Student: The target is the bacterial sulfur carrier protein ThiS, with this sequence: MNIVVNGCERDVPEDVTVADLIKLVGHAPDGRGIAAARNGEVVNRHRWGATAVEEGDRVEILGAVQGG

The starting antibody Fv, numbered sequentially along each chain, is: VH: EVKLQESGGGLVQPGGSLKLSCATSGFTFSSSRMYWVRQTPEKRLEWVAYITAFEGATYYPDTVKGRFTISRDNAKNTLYLQMSRLKSEDTAMYYCARLNSSNAADYWGQGTTVTVSS VL: DIVLTQSPSSLSASLGDTITITCHASQNSEKERSWYQQKPGNIPKLLIYKLSNLYTGVPSRFSGSGSGTGFTLTISSLQPEDIATYYCQQTYALPFTFGGGTKLEIK

The predicted pose of the binder on its target:
């Protein structure tokens, strides 16, 4: 499916979650200092793994980036 | 046909370790989100581990965090649960389950029993 | 954590009755609410997902509804095969949580 992550189009597998996108962007494994929003709505940390993205979603992920 | 089969349960002393396996077939395992859920002797259901698709993010409730580790081997279509520092309250039937796109567990294994007793 | 308080804990009813099982969430969990059936000696089975959607093969006498923090499972025209324990679940936020179960008996 096609989505927008931090303003850039990406083609990602079906059933991907916000947690998967945070991992893909290379942020800290424990998620400290990370904020996420889906279609303009904040996705709290407790919902990252529970929030599947859908075709055409806009996801913003902000925070410190871990190397690797 | 979707199939899930747990194994690796048994009797263990407090402080011991076990590794559970869940062999899967009949669906694309690598793209599936997976759970471990346990059922206590009192018949309460408790989620104990969750892994997202592919190389997956992992999540645990506080009751098992730091003691249990969920993992997946996508080449072998197998889900694992490494359990360490086991306590009597970990005694339960352990199920693996597949989540559908709506976060519901639509397929469950038959379960494997873990008994933690001195 | 979203705590699910399921009531009643047990229920005895007659064949053909309509019964309702209630689940109260400590926080709004939107539509990420499901119901499972576990018949004696069997594994849990999905009945209802996303608040009100019947899972494949579930009879239409089962229905789910709710709003805000409350949601319900309704079983109409109660049948002998409905003897089971029923569990609610939320999957809106981690940790995912289950209700305590409702044991249904037919008298």

Tutor: All structures and binding effects here are computed predictions rather than laboratory measurements.

Student: In the first trial, is predicted binding lost with light L94I?

Tutor: No, it's preserved, and the starting design remains the parent, the best so far on which each trial builds. This CDR-L3 residue forms a backbone-to-backbone hydrogen bond with target H46 and rests against target G49. Isoleucine does both as leucine does, which fits a contact that relies partly on the main chain.

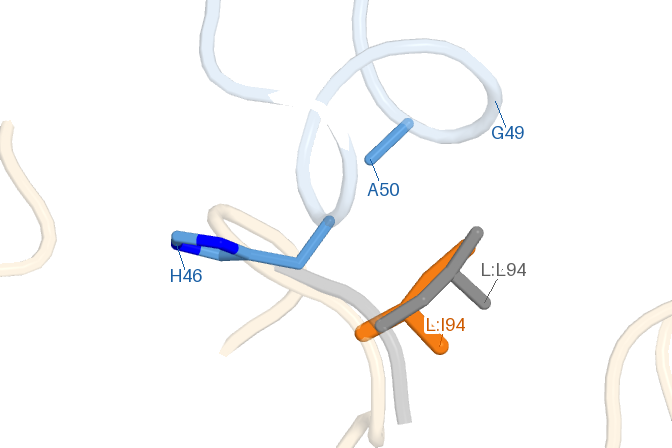
Light L94I is shown near target H46, G49 and A50, with the old side chain gray, the new one orange and target residues blue. Dashes in these pictures mark polar contacts in a single prediction; a bond that most other predictions lack is treated as absent in the text.

Student: Is it true that heavy T52Y + light F96W would leave binding unaffected?

Tutor: No, predicted binding would drop sharply. In the parent, heavy T52 in CDR-H2 hydrogen-bonds to target D20, and light F96 in CDR-L3 lies against target A50. The variant has no reliable placement on the target, so its contacts can't be read. Both replacements are bulkier and may crowd the interface, but this trial can't separate them.

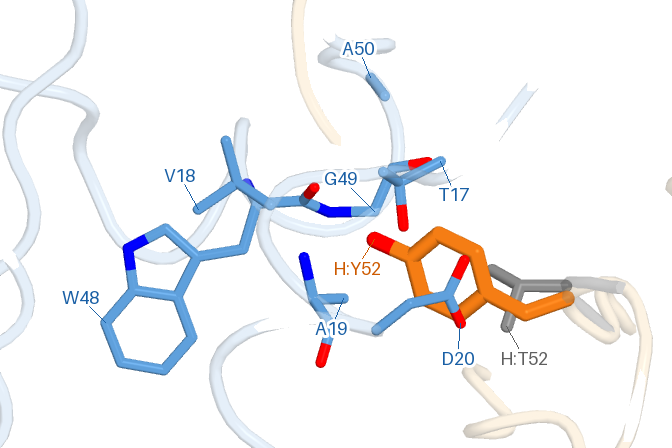
Heavy T52Y is laid onto the parent's pose, near target T17, A19, D20 and G49.

Student: Is the heavy N100L variant predicted to bind more strongly?

Tutor: Yes, it appears to, and it becomes the parent. Neither asparagine nor leucine at this CDR-H3 position keeps a steady contact with the target. The new contacts arise in CDR-H2, where heavy E55 now hydrogen-bonds through its backbone to target D20 and packs against D20 and K23. The effect seems indirect, perhaps through how the loops settle.

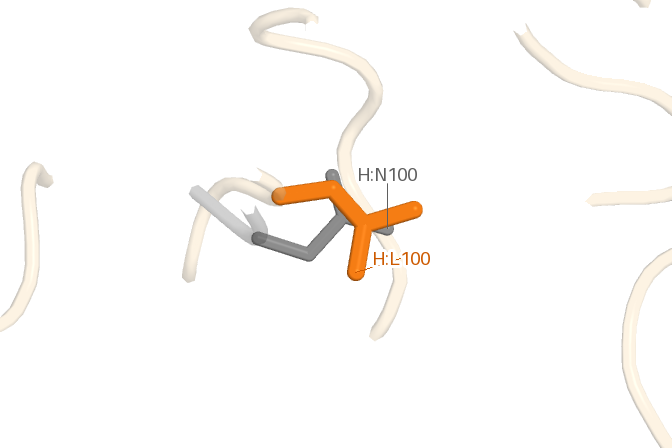
Heavy N100L is shown, with no target residue near enough to draw.

Student: Does the model lose binding with heavy E55M + light L94I?

Tutor: No, it predicts a large gain, and both edits pass into the parent. Heavy M55 keeps the glutamate's backbone hydrogen bonds to target D20 and K23 and its packing on D20, K23 and L24. Light I94 keeps the leucine's contacts too. Elsewhere, heavy T52 now packs against D20, while heavy N103 loses its hydrogen bond to the backbone of target A50.

Student: If the partners hardly change, where might the gain come from?

Tutor: Light L94I alone was neutral on the starting design, which points to heavy E55M, though that edit isn't tested by itself. Methionine removes a negative charge beside the acidic D20 and offers a flexible, nonpolar surface to L24 and the hydrocarbon stem of K23.

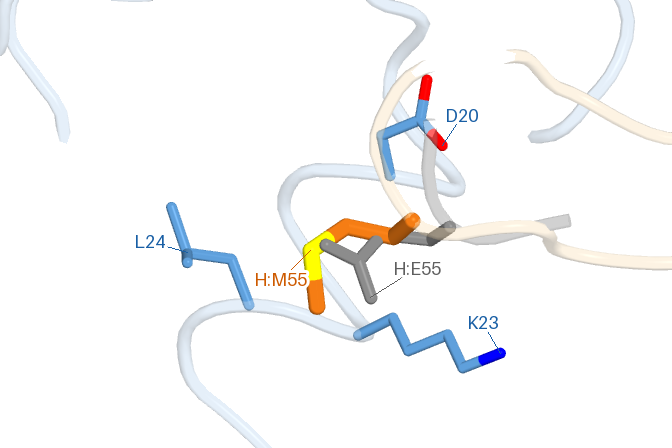
Heavy E55M is shown with target D20, K23 and L24.

Student: Would heavy N103G + light N53T leave binding unaffected?

Tutor: Yes, essentially unaffected in the prediction, so the parent stays. Heavy N103 in CDR-H3 only grazes target G49 and A50 in this parent, and glycine gives up that faint contact. Light position 53 in CDR-L2 has no lasting contact before or after. Neither side chain seems to contribute much here.

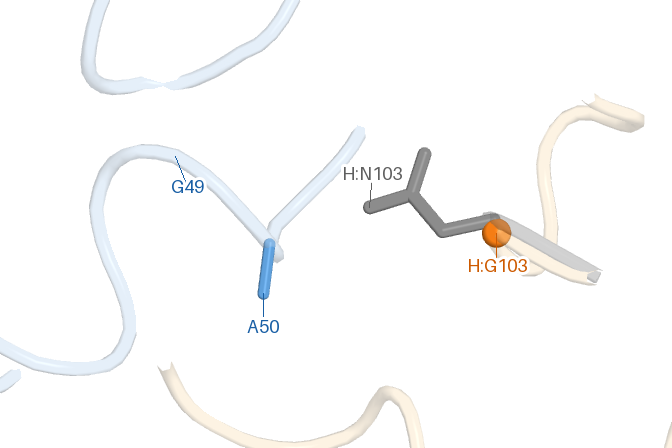
Heavy N103G is shown with target G49 and A50.

Student: Is the heavy R33N + heavy S101H variant predicted to bind more strongly?

Tutor: No, it appears to bind more weakly. Heavy R33 in CDR-H1 hydrogen-bonds to the backbone of target D15 and lies along D15 and T17. Asparagine keeps the bond but loses the packing. In CDR-H3, histidine turns the serine's faint touch on target D15 and A52 into packing and adds a hydrogen bond to D15. Those additions may not make up for losing a long, positive side chain beside an aspartate, though either edit could be responsible.

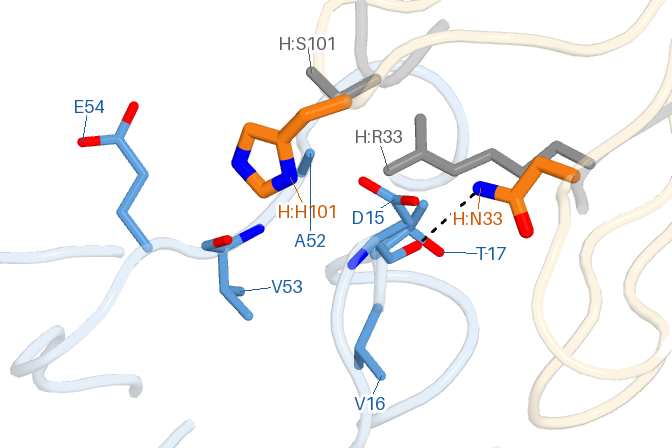
Heavy R33N + heavy S101H is shown near target D15, T17 and A52.

Student: Is predicted binding lost with heavy T52Y alone?

Tutor: Yes, it declines steeply, and the variant finds no dependable pose. The small threonine both hydrogen-bonds to target D20 and packs against it. Tyrosine also has a hydroxyl, but at the end of a large ring that probably doesn't fit. This edit could account for the earlier drop with light F96W, whose own effect remains unknown.

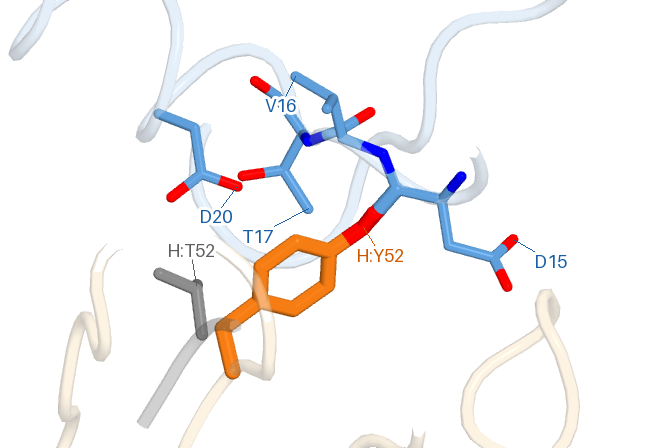
Heavy T52Y is shown with target D15, V16, T17 and D20.

Student: Is it true that heavy Y59F + light F96E would leave binding unaffected?

Tutor: Yes, the computed binding is about the same, and the parent is kept. Heavy F59 in CDR-H2 covers target A19 and G49 as the tyrosine does, suggesting that the ring matters more than the hydroxyl. Light E96 only brushes target A50, where phenylalanine packs against it, so that contact seems dispensable in this pairing.

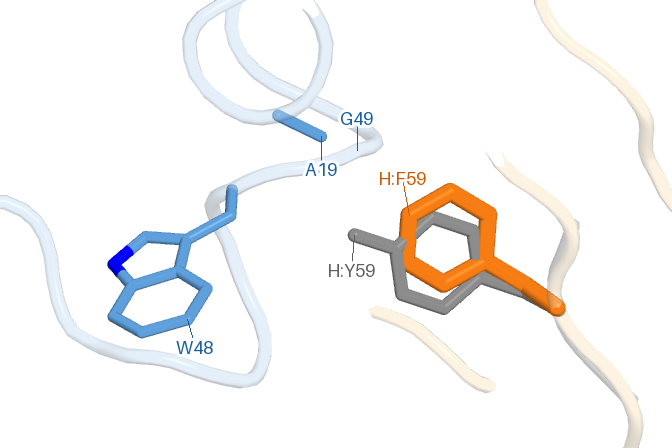
Heavy Y59F is shown with target A19, W48 and G49.

Student: Is the heavy N103Y variant predicted to bind more strongly?

Tutor: No, it appears weaker. Where asparagine hardly reaches the target, tyrosine packs against G49 and A50 and hydrogen-bonds to the backbone of G49 and T51. The contacts don't explain the decline. Since glycine was tolerated here, the ring's bulk may carry a cost that outweighs its added interactions.

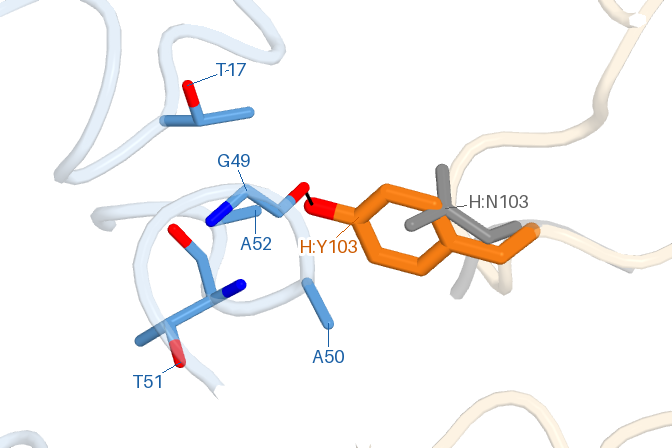
Heavy N103Y is shown near target G49, A50 and T51.

Student: Is binding expected to be lost with light A93S?

Tutor: No, it's predicted to hold, with no gain to carry forward. Alanine and serine at this CDR-L3 position both skim target H46, R47 and A50. The added hydroxyl finds no hydrogen-bond partner on the target, and the two small residues seem interchangeable.

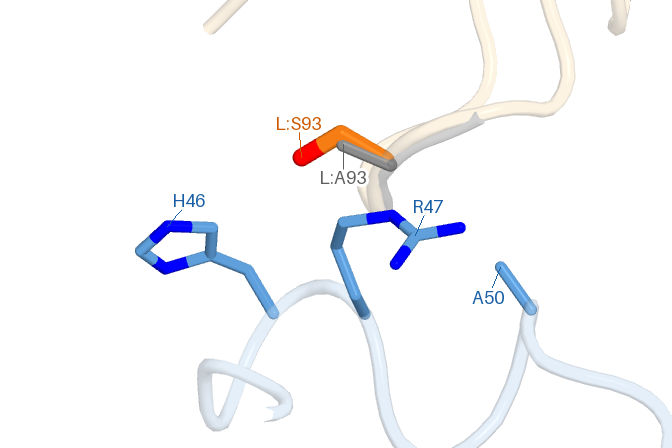
Light A93S is shown with target H46, R47 and A50.

Student: Would heavy R33Y leave binding unaffected?

Tutor: No, modelled binding would fall a long way. With tyrosine, the complex has no trustworthy arrangement. A rigid, neutral ring probably can't follow arginine's path along target D15 and T17, and it offers no charge to complement the aspartate. This single edit shows that the position matters in its own right.

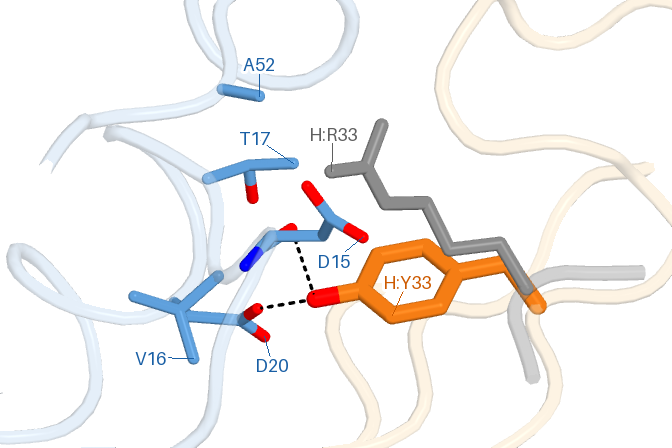
Heavy R33Y is shown near target D15, T17 and D20.

Student: Is the heavy Y50F + heavy S101I variant predicted to bind more strongly?

Tutor: No, it appears to bind more weakly. Heavy Y50 in CDR-H2 rests on target G49 and hydrogen-bonds to its backbone. Phenylalanine keeps the packing but lacks the hydroxyl for the bond. Heavy I101, like the serine, only grazes target D15 and A52. The missing bond is the likelier cause, although the edits aren't separated.

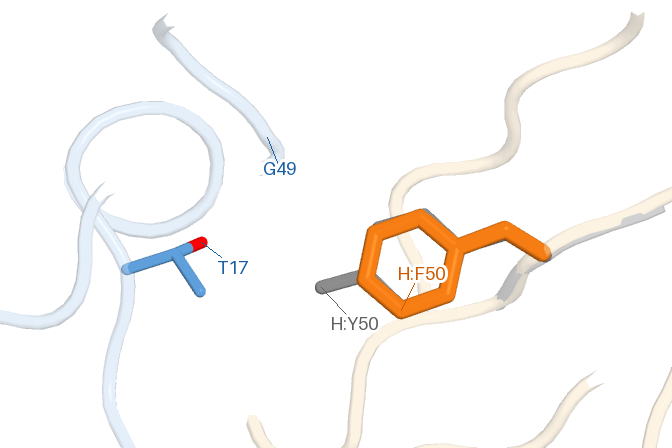
Heavy Y50F is shown with target T17 and G49.

Student: Is predicted binding lost with heavy A57P?

Tutor: No, it's preserved, and the parent is unchanged. Alanine at this CDR-H2 position just reaches target A19, D20 and K23, while proline packs against them. The closer fit brings no clear benefit, perhaps because proline also constrains the loop's backbone.

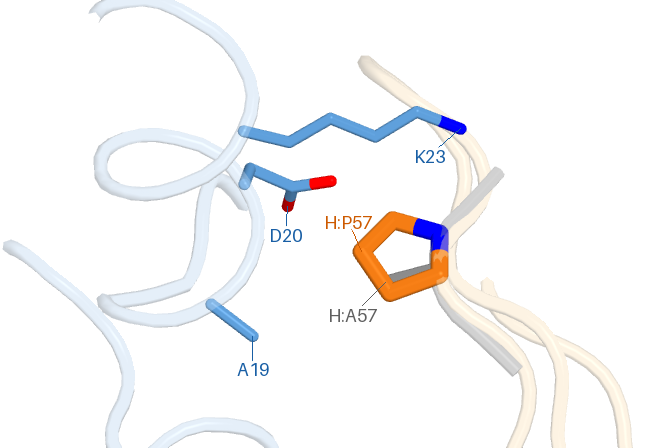
Heavy A57P is shown with target A19, D20 and K23.

Student: Is it true that heavy R33S + heavy T52K would leave binding unaffected?

Tutor: No, it would drop heavily in the prediction. Heavy S33 hydrogen-bonds to target D15 but loses arginine's packing. Heavy K52 trades threonine's contacts with D20 for salt bridges to D15 and D20, a hydrogen bond to the D15 backbone and packing on T17. Meanwhile, heavy M55 loses its backbone bond and packing with D20, and heavy Y50 no longer packs on target G49. The charges match, but the pair of edits seems to disturb the surrounding fit.

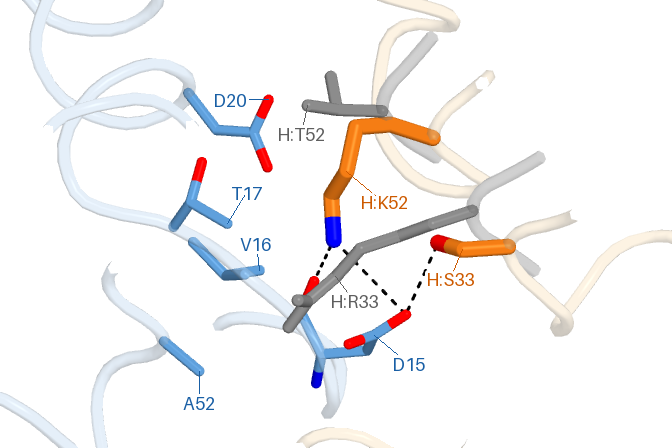
Heavy R33S + heavy T52K is shown near target D15, T17 and D20.

Student: Is the heavy Y50W + heavy F54W variant predicted to bind more strongly?

Tutor: No, it appears far weaker. Heavy F54 in CDR-H2 lies against target P13, V16, D20 and L24, and tryptophan extends that to V12. Heavy W50 reaches target A19 but loses the hydrogen bond to G49. Heavy A57 gains packing on A19, and heavy N103 a bond to the G49 backbone, yet light I94 and F96 lose their packing on G49 and A50. The larger rings may shift the target away from the light chain.

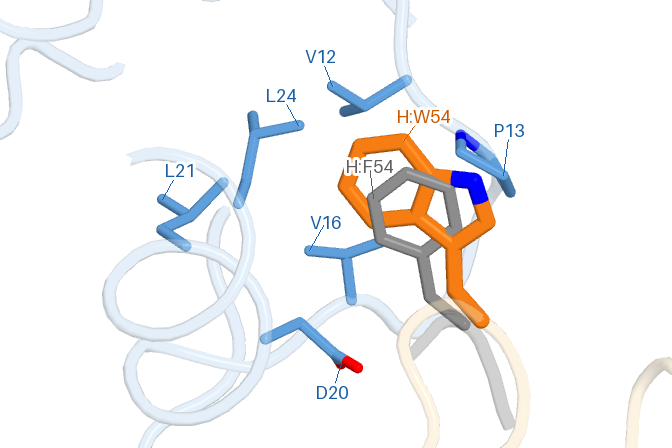
Heavy F54W is shown near target V12, P13, V16, D20 and L24.

Student: Does the model lose binding with heavy R33S + heavy F54V?

Tutor: Yes, predicted binding declines greatly. Heavy S33 has no stable contact with the target here, and heavy V54 still touches P13, V16 and D20 but falls short of L24. Packing is also lost between heavy Y50 and G49, heavy T52 and D20, and heavy Y59 and A19. Shortening both side chains appears to loosen the heavy chain's grip broadly.

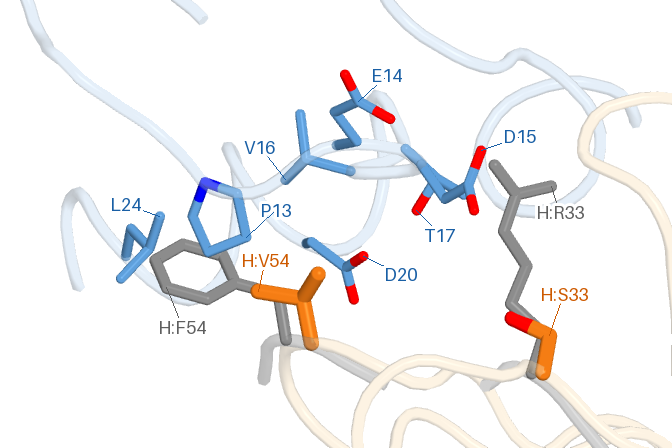
Heavy R33S + heavy F54V is shown near target P13, D15, V16, D20 and L24.

Student: Would heavy A57V + light S29V leave binding unaffected?

Tutor: No, predicted binding would rise, and this variant becomes the parent. Heavy V57 packs against target A19 and K23, which alanine only skims, and heavy N103 regains its hydrogen bond to the A50 backbone. Light position 29 in CDR-L1 makes no steady contact either way. Valine may fill the space at heavy 57 without proline's backbone constraint, but an indirect contribution from light S29V can't be excluded.

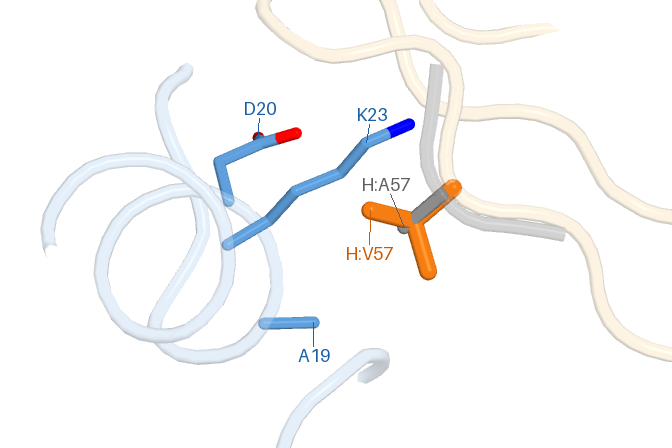
Heavy A57V is shown with target A19, D20 and K23.

Student: Is the heavy T52K + heavy Y59K variant predicted to bind more strongly?

Tutor: No, it appears to bind much more weakly, with no convincing pose. The edits remove threonine's close fit to target D20 and the ring covering target A19 and G49. Either could hurt, though every variant with a larger residue at heavy 52 has fared badly.

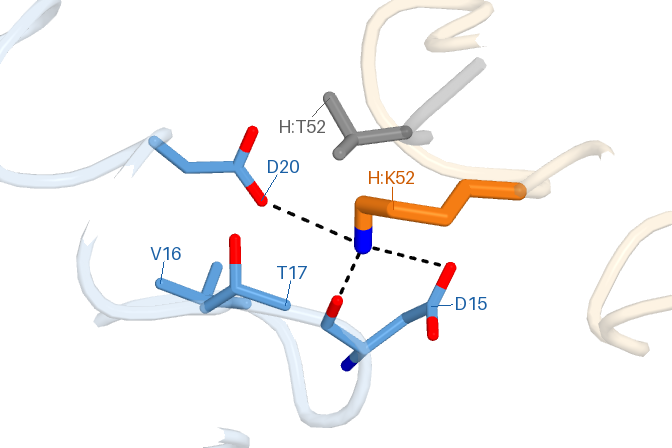
Heavy T52K is shown with target D15, V16, T17 and D20.

Student: Which design comes out best overall?

Tutor: The one carrying heavy E55M + heavy A57V + heavy N100L + light S29V + light L94I. It is predicted to bind far better than the start, with a confidently modelled interface. Its sequence is: VH: EVKLQESGGGLVQPGGSLKLSCATSGFTFSSSRMYWVRQTPEKRLEWVAYITAFMGVTYYPDTVKGRFTISRDNAKNTLYLQMSRLKSEDTAMYYCARLLSSNAADYWGQGTTVTVSS VL: DIVLTQSPSSLSASLGDTITITCHASQNVEKERSWYQQKPGNIPKLLIYKLSNLYTGVPSRFSGSGSGTGFTLTISSLQPEDIATYYCQQTYAIPFTFGGGTKLEIK

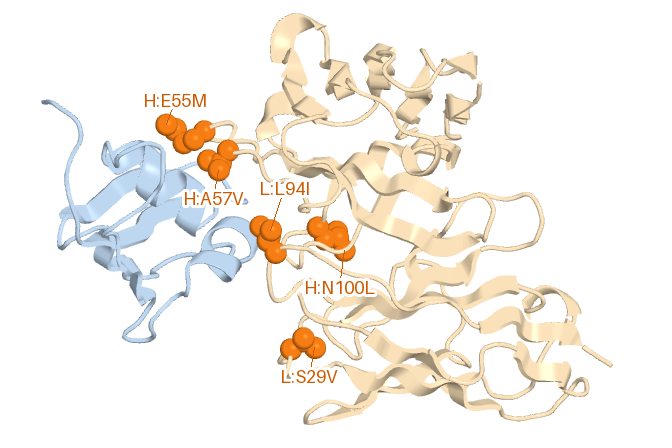
The final complex has the target in pale blue, the binder in pale orange and the side chains that differ from the start as orange spheres.

Student: So what does this target want from a binder?

Tutor: The predictions favor a long, positive arginine at heavy 33, which in the final model lies along target D15 and T17 and forms a salt bridge with D15. They favor a small hydrogen-bonding threonine at heavy 52 against D20, and tyrosine at heavy 50, whose hydroxyl can reach the G49 backbone.

Around these, they favor nonpolar side chains of fitting size: phenylalanine at heavy 54 over target P13, V16 and L24, methionine at heavy 55 along D20, K23 and L24, valine at heavy 57 against A19 and K23, and an aromatic ring at heavy 59 over A19 and G49. Several of these preferences rest on paired edits. Leucine at heavy 100 seems to help indirectly.

Light 92 to 96 meet target H46, R47, G49 and A50, partly through backbone hydrogen bonds, and tolerate conservative swaps at 93 and 94. The predictions argue against replacing heavy R33, enlarging heavy T52, putting tyrosine at heavy 103 or tryptophans at both heavy 50 and 54, and adding contacts at the expense of the existing fit.